Mutating a minibinder against a DNA polymerase V subunit

The target was the autoproteolytic subunit of bacterial translesion error-prone DNA polymerase V.

Target sequence: MRVTILGRLSPAKIFSQYVDSRVPAGFPSPAADYEELTLSIDDLVDLRAPNVYLVRVSGPSMIGAGIYDGDVLVVNRALEARSGNIVVAYVDGGMTVKRLQISAAGVWLQPENTDYKALAVTESLHVWGVATHNLHSLCSR

Starting minibinder sequence: SPNYRRYIDQSDEGFRNPVKKIVKKIKRLMKSKEPGAKEKAREAAENLRNLMPVFKDEFGEDNPLYKEAEKLLKEVEAQ

Folding the sequences together gives this model.
Amino acid sequence: MRVTILGRLSPAKIFSQYVDSRVPAGFPSPAADYEELTLSIDDLVDLRAPNVYLVRVSGPSMIGAGIYDGDVLVVNRALEARSGNIVVAYVDGGMTVKRLQISAAGVWLQPENTDYKALAVTESLHVWGVATHNLHSLCSR
Amino acid sequence: SPNYRRYIDQSDEGFRNPVKKIVKKIKRLMKSKEPGAKEKAREAAENLRNLMPVFKDEFGEDNPLYKEAEKLLKEVEAQ
């Protein structure tokens, strides 16, 4: 899956209001409390952390993980990559997105599409960052 | 049993090496007489161009490798 690095968010804050349907029983009047709730999208997905980048992805190799052509990944460059993480890594002269697998059998970069083959890591692999969230548009442009 | 975690490089030094490799690849392709070499050079240049903002943010625009990469990208565009 091909990657285009968009960069970090600007300092400007973005706010959205929503009703949290997960609120436990026993909260005060829901209507009044919900009208006072203010959430920053940054808090939900850590968008303004200094190590967080947005990347646009293209191609179909990760559709089994719910990552589609044109999606935007939230990537944290401070997270230690662990087995099972989706990573942005440098392979064959380009940046790519794959699932990292570390086991007794070795280190692999696994696509999430049966039409694509896993890549065995036999030498040092540069991992640029760990994908933590996918921003997938549900509304056509 | 091997320490497979040692195969994972997340260091800043590790990021410089991919940029050096792309720069060398583009230079080689620009000199190549093989069919399709210039098209492959443009593809590699696109990968390099994608890394340049992050490289500048991490190492600065006065970095010799950044300046070399910037010059090379202009040469590829001029073809």

All structures and binding outcomes described here were predicted by computation, and none came from an experiment.

The first candidate combined Y to L at position 4, S to A at position 11, K to R at position 25 and L to T at position 51. It ranked worse than the starting design, which remained the template, the best design so far. Binder Y4 had rested against target A104, G106 and V107, and binder L51 against target M95, while the other two positions contributed little contact. The mutant could not be placed reliably on the target, and no single mutation could be blamed.

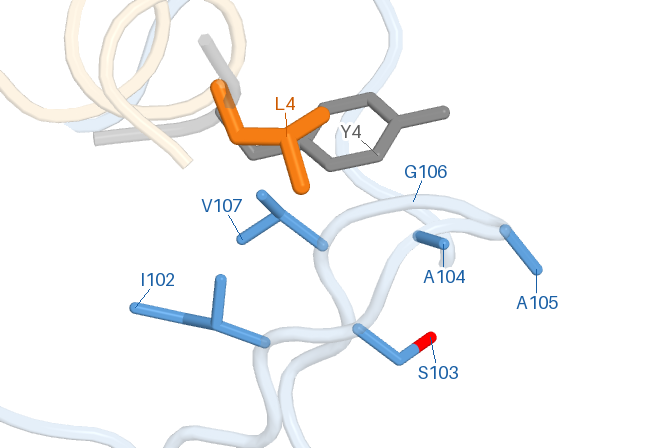
Y to L at position 4 near target A104, G106 and V107, with the old side chain gray, the new one orange and target residues blue. The close-ups each come from a single predicted structure, whose polar contacts are dashed; a bond that most other predictions lack is treated as absent in the text.

I to V at position 8 was predicted to be neutral, leaving the template unchanged. Both side chains reached from the binder's loop to target L100 and V127, suggesting that this hydrophobic patch could accept one carbon fewer.

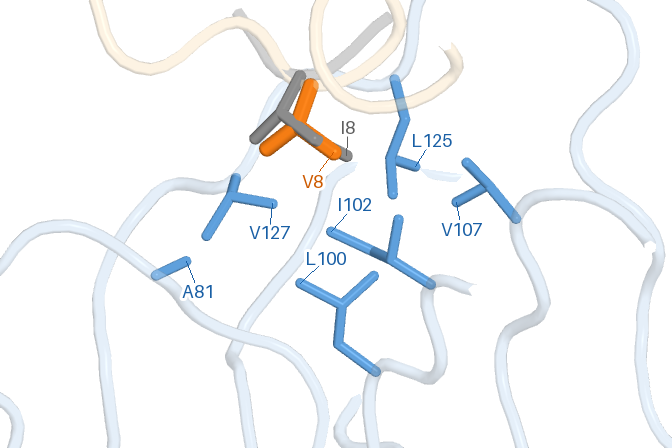
I to V at position 8, with target L100 and V127.

P to L at position 18, in the first helix, ranked far better and became the template. Proline had touched target Y90 and H126, with a hydrogen bond from its backbone to Y90. Leucine kept only the packing against Y90, and binder V54 gained contact with target Y53. The contacts hardly explained so large a gain. Leucine may have suited the aromatic surface better, or steadied the helix by supplying the backbone NH that proline lacks.

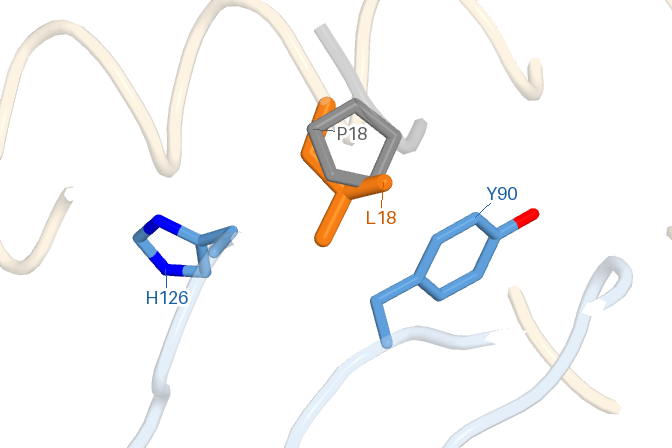
P to L at position 18, with target Y90 and H126.

D to S at position 9 ranked worse. Serine preserved the loop's backbone hydrogen bonds to target L125, H126 and V127 and even added a side-chain bond to H126. The contacts left the decline unexplained, though aspartate's negative charge may have mattered.

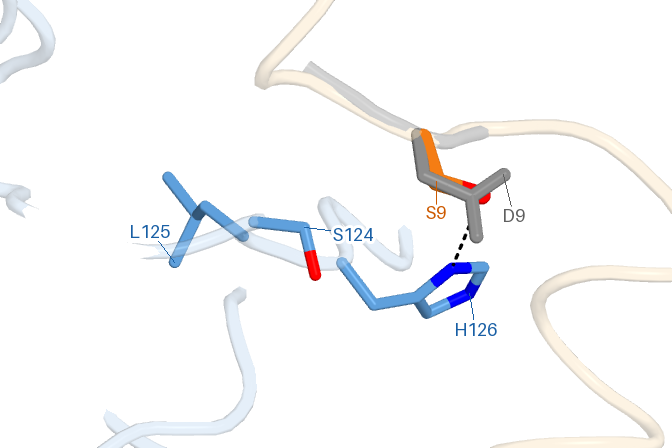
D to S at position 9, with target S124, L125 and H126.

Q to N at position 10 was predicted to be deleterious. Both amides hydrogen-bonded to the backbone of target L79 and A81, but the shorter asparagine lost glutamine's packing against target E80, A81 and V127. The extra methylene probably let this loop residue bond and fill space at once.

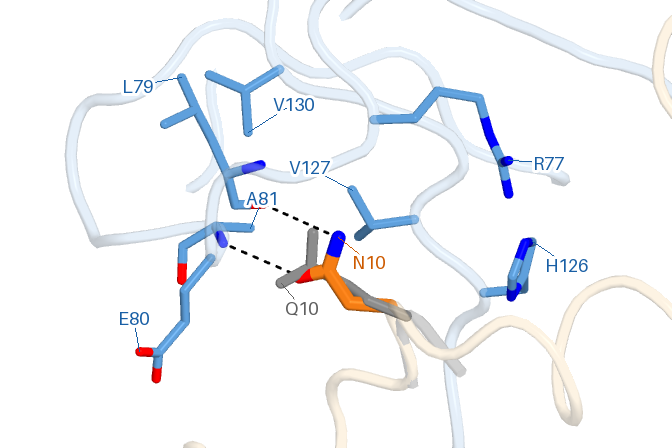
Q to N at position 10, with target L79, E80, A81 and V127.

V to T at position 54, in the second helix, was predicted to be beneficial and was carried forward. Valine had contacted target I5, Y53, R77 and W128, whereas threonine retained only R77 and W128. Replacing a methyl with a hydroxyl plausibly suited a site bordered by a charged arginine. Elsewhere, binder Y7 gained contact with target V121, and binder F15 with target H126.

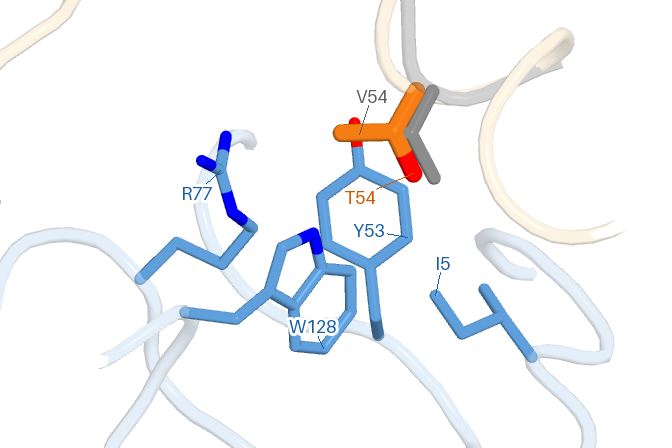
V to T at position 54, with target I5, Y53, R77 and W128.

D to S at position 9, tried on this new template, ranked worse again. Serine made the same hydrogen bonds as before, but binder Y7 lost contact with target V121 and T122. An added hydrogen bond was evidently no guarantee of improvement.

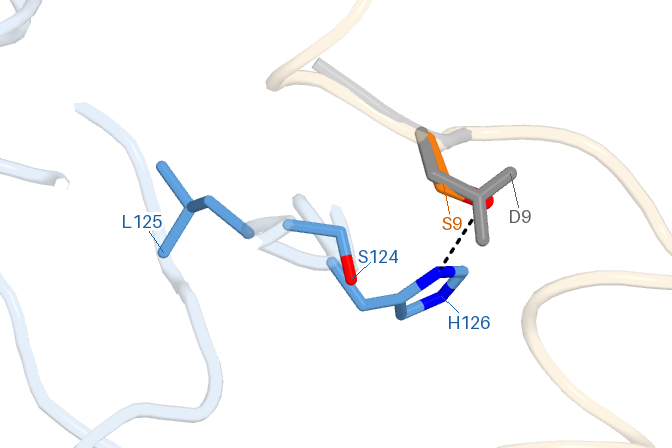
D to S at position 9, beside target L125 and H126.

With Q to S at position 10, the candidate ranked worse. Serine touched only target V127, giving up the bonds to the L79 and A81 backbone, and binder Y7 again lost target V121 and T122. Together with the asparagine result, this suggested that the site needed glutamine's reach.

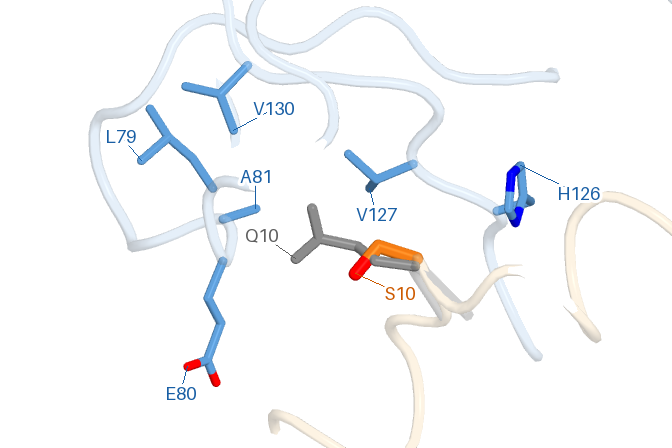
Q to S at position 10, with target L79, A81 and V127.

I to V at position 22 was predicted to be tolerated, ranking about level, and was not adopted. Either residue leaned from the first helix onto target Y90, so isoleucine's extra carbon seemed dispensable.

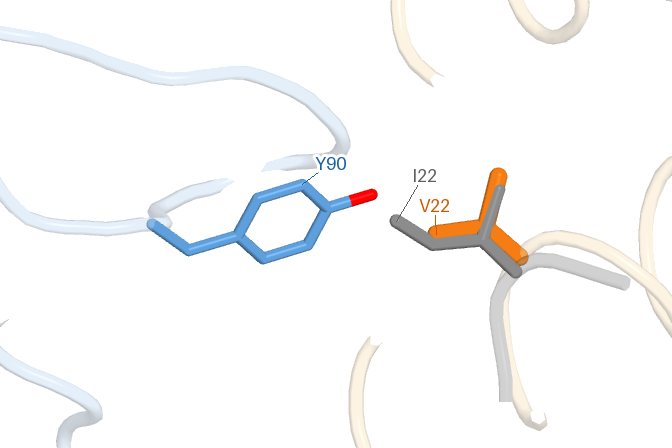
I to V at position 22, with target Y90.

G to K at position 14 was predicted to be severely damaging. Glycine had only grazed target H126. Lysine found no lasting partner, and the neighboring binder F15 lost its contact with target W128. A long, charged side chain may have disturbed how the first helix sat on the target.

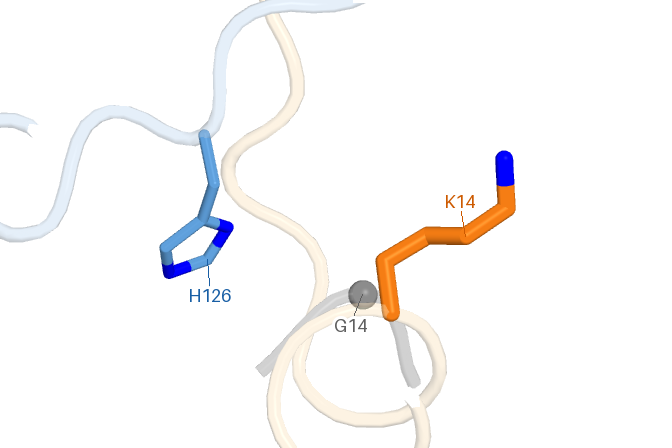
G to K at position 14, with target H126.

The next candidate carried Y to K at position 7, R to Y at position 16, M to A at position 52 and E to D at position 58. It ranked better, and all four mutations entered the template. In the loop, lysine kept tyrosine's contact with target V107 and its backbone pairing with L125, but traded packing against V121 and T122 for a hydrogen bond to the V121 backbone. Binder D58 preserved the salt bridge to target R77, while binder D57 added packing against target R8. Positions 16 and 52 had no consistent target contact before or after. None of the mutations was tested alone, so the credit could not be assigned.

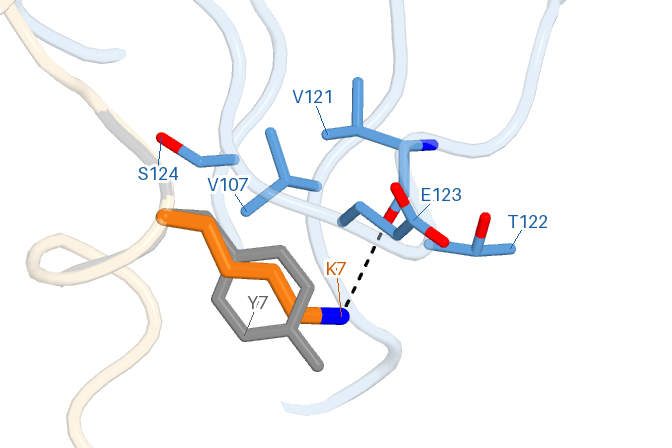
Y to K at position 7, with target V107, V121 and T122.

N to R at position 50 ranked far worse. From the second helix, asparagine had hydrogen-bonded to the backbone of target V3 and I5 and nestled against T4 and I5. Arginine kept only the bond to V3. A compact amide can both donate and accept hydrogen bonds, which probably matched this target strand better than a long side chain that only donates.

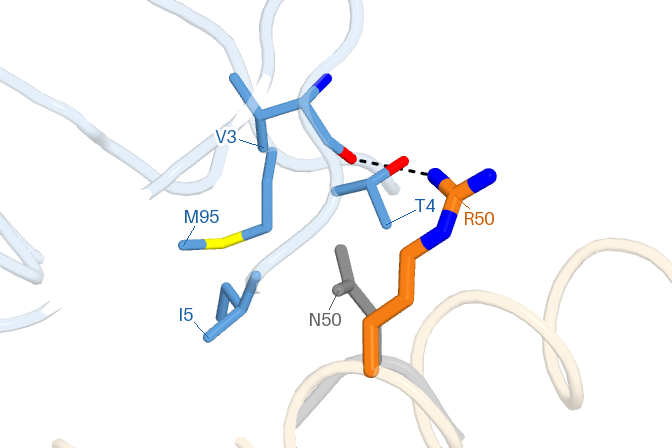
N to R at position 50, with target V3, T4 and I5.

L to Y at position 51 was predicted to be deleterious. Leucine had met target M95, and tyrosine additionally reached I5, Y90 and W128, while binder D57 lost its packing against target R8. Despite touching more of the target, the ring may have crowded the second helix or buried its hydroxyl unfavorably.

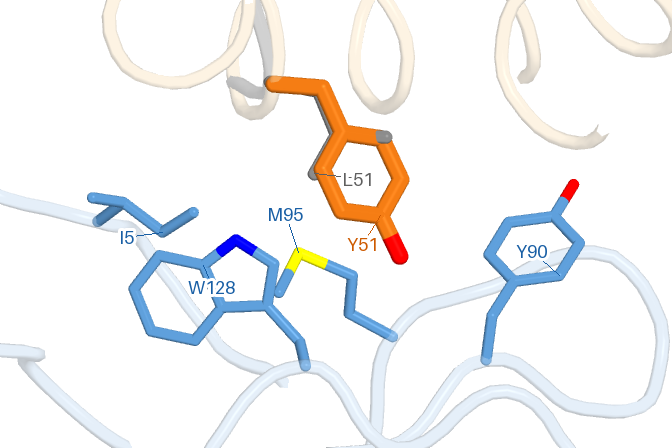
L to Y at position 51, with target I5, Y90, M95 and W128.

Another candidate joined K to R at position 7, F to I at position 15, I to F at position 22 and D to W at position 57. It ranked far worse. Arginine added contacts with target T122 and E123, but position 15 lost target W128, and position 22 only brushed target Y90. Tryptophan lay against target Y53, forfeiting aspartate's hydrogen bond to it and the salt bridge to target R8. Binder N47 and N50 also lost hydrogen bonds to the target backbone. Any of these losses could have contributed.

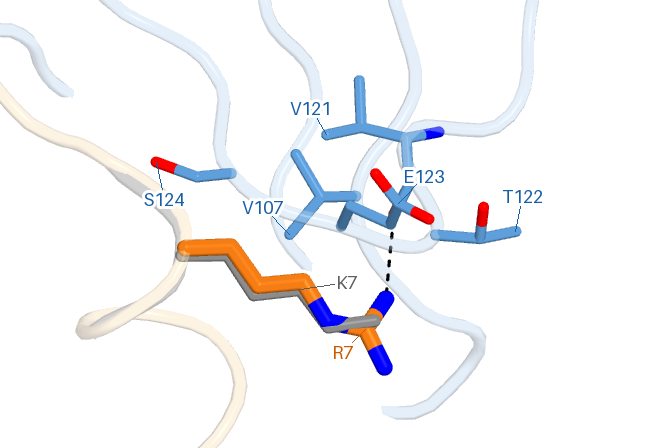
K to R at position 7, with target V107, V121, T122 and E123.

For Y to W at position 4, the prediction was neutral, and tyrosine stayed. The larger ring contacted target I102 instead of A104, G106 and V107, so one patch apparently substituted for the other.

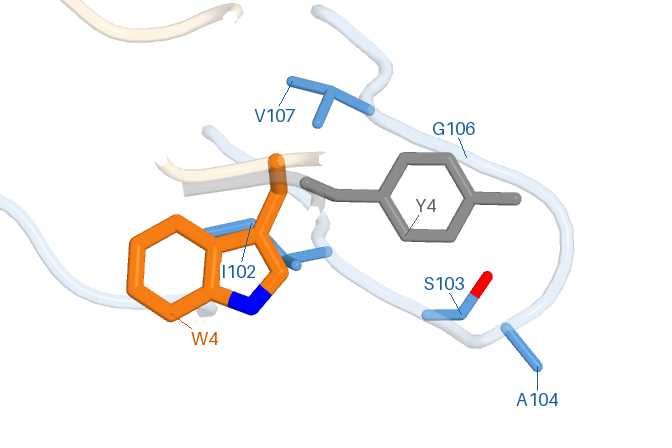
Y to W at position 4, with target I102, A104, G106 and V107.

T to I at position 54 was predicted to be strongly deleterious. Isoleucine contacted target I5, Y53 and W128 but lost R77. Binder D57 lost its hydrogen bond to target Y53 and its packing against R8, and binder F15 lost target H126. Since valine had also ranked below threonine, the site appeared to prefer a small, polar residue.

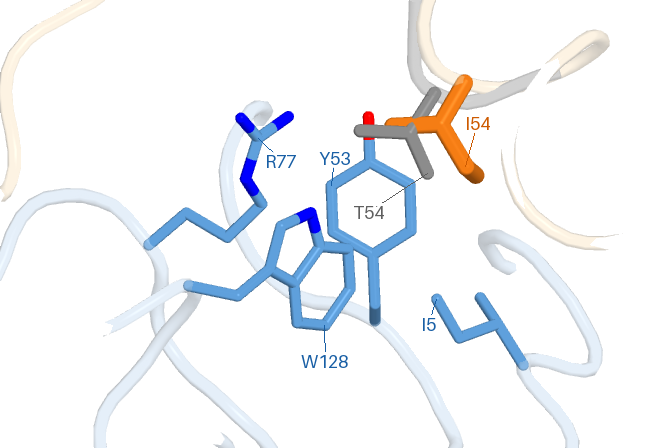
T to I at position 54, with target I5, Y53, R77 and W128.

L to P at position 18, restoring the starting residue, ranked far worse. Here both residues touched target Y90 and H126, although contacts shifted elsewhere, with binder T54 losing target R77. The reversal supported the preference for leucine, perhaps through its effect on helix shape.

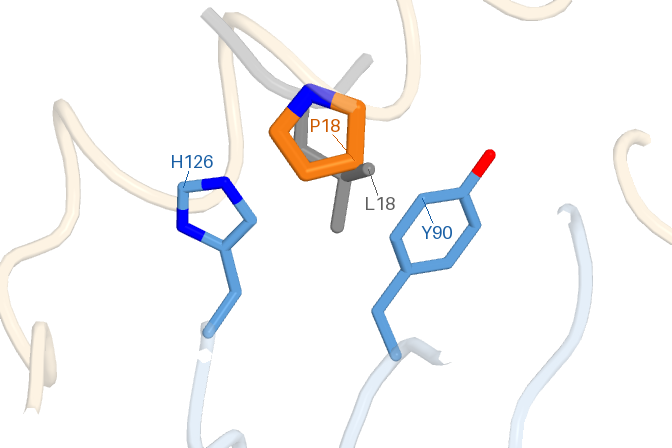
L to P at position 18, with target Y90 and H126.

The best design was therefore the template carrying K7, Y16, L18, A52, T54 and D58. It ranked far better than the start, and its interface was predicted with confidence.

Final sequence: SPNYRRKIDQSDEGFYNLVKKIVKKIKRLMKSKEPGAKEKAREAAENLRNLAPTFKDDFGEDNPLYKEAEKLLKEVEAQ

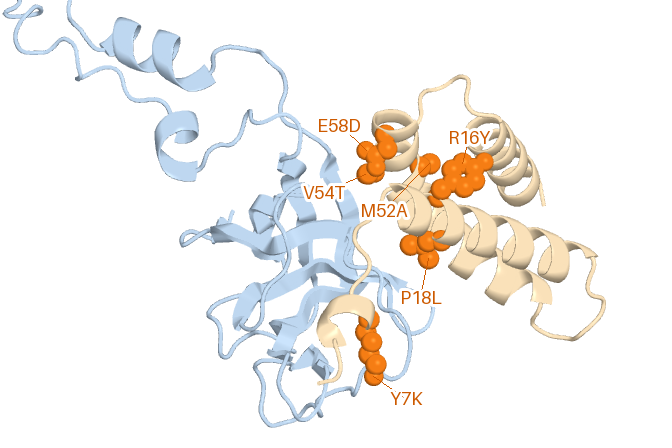
The whole final complex, with the target pale blue, the binder pale orange and side chains that differ from the start as orange spheres.

In the binder's loop, the predictions favored backbone pairing with target L125 and V127, supported by an aromatic residue at position 4, a branched hydrophobic one at 8, aspartate at 9 and glutamine at 10. In the first helix, they favored leucine at 18 and isoleucine or valine at 22 against target Y90, with glycine at 14 beside the phenylalanine that met target W128. In the second, they favored asparagine at 50 along the target backbone, leucine at 51 against target M95 and threonine at 54, while acidic residues at 57 and 58 paired with target R8 and R77. They argued against proline at 18, serine at 9, shorter side chains at 10, and bulkier ones at 14, 50, 51 and 54.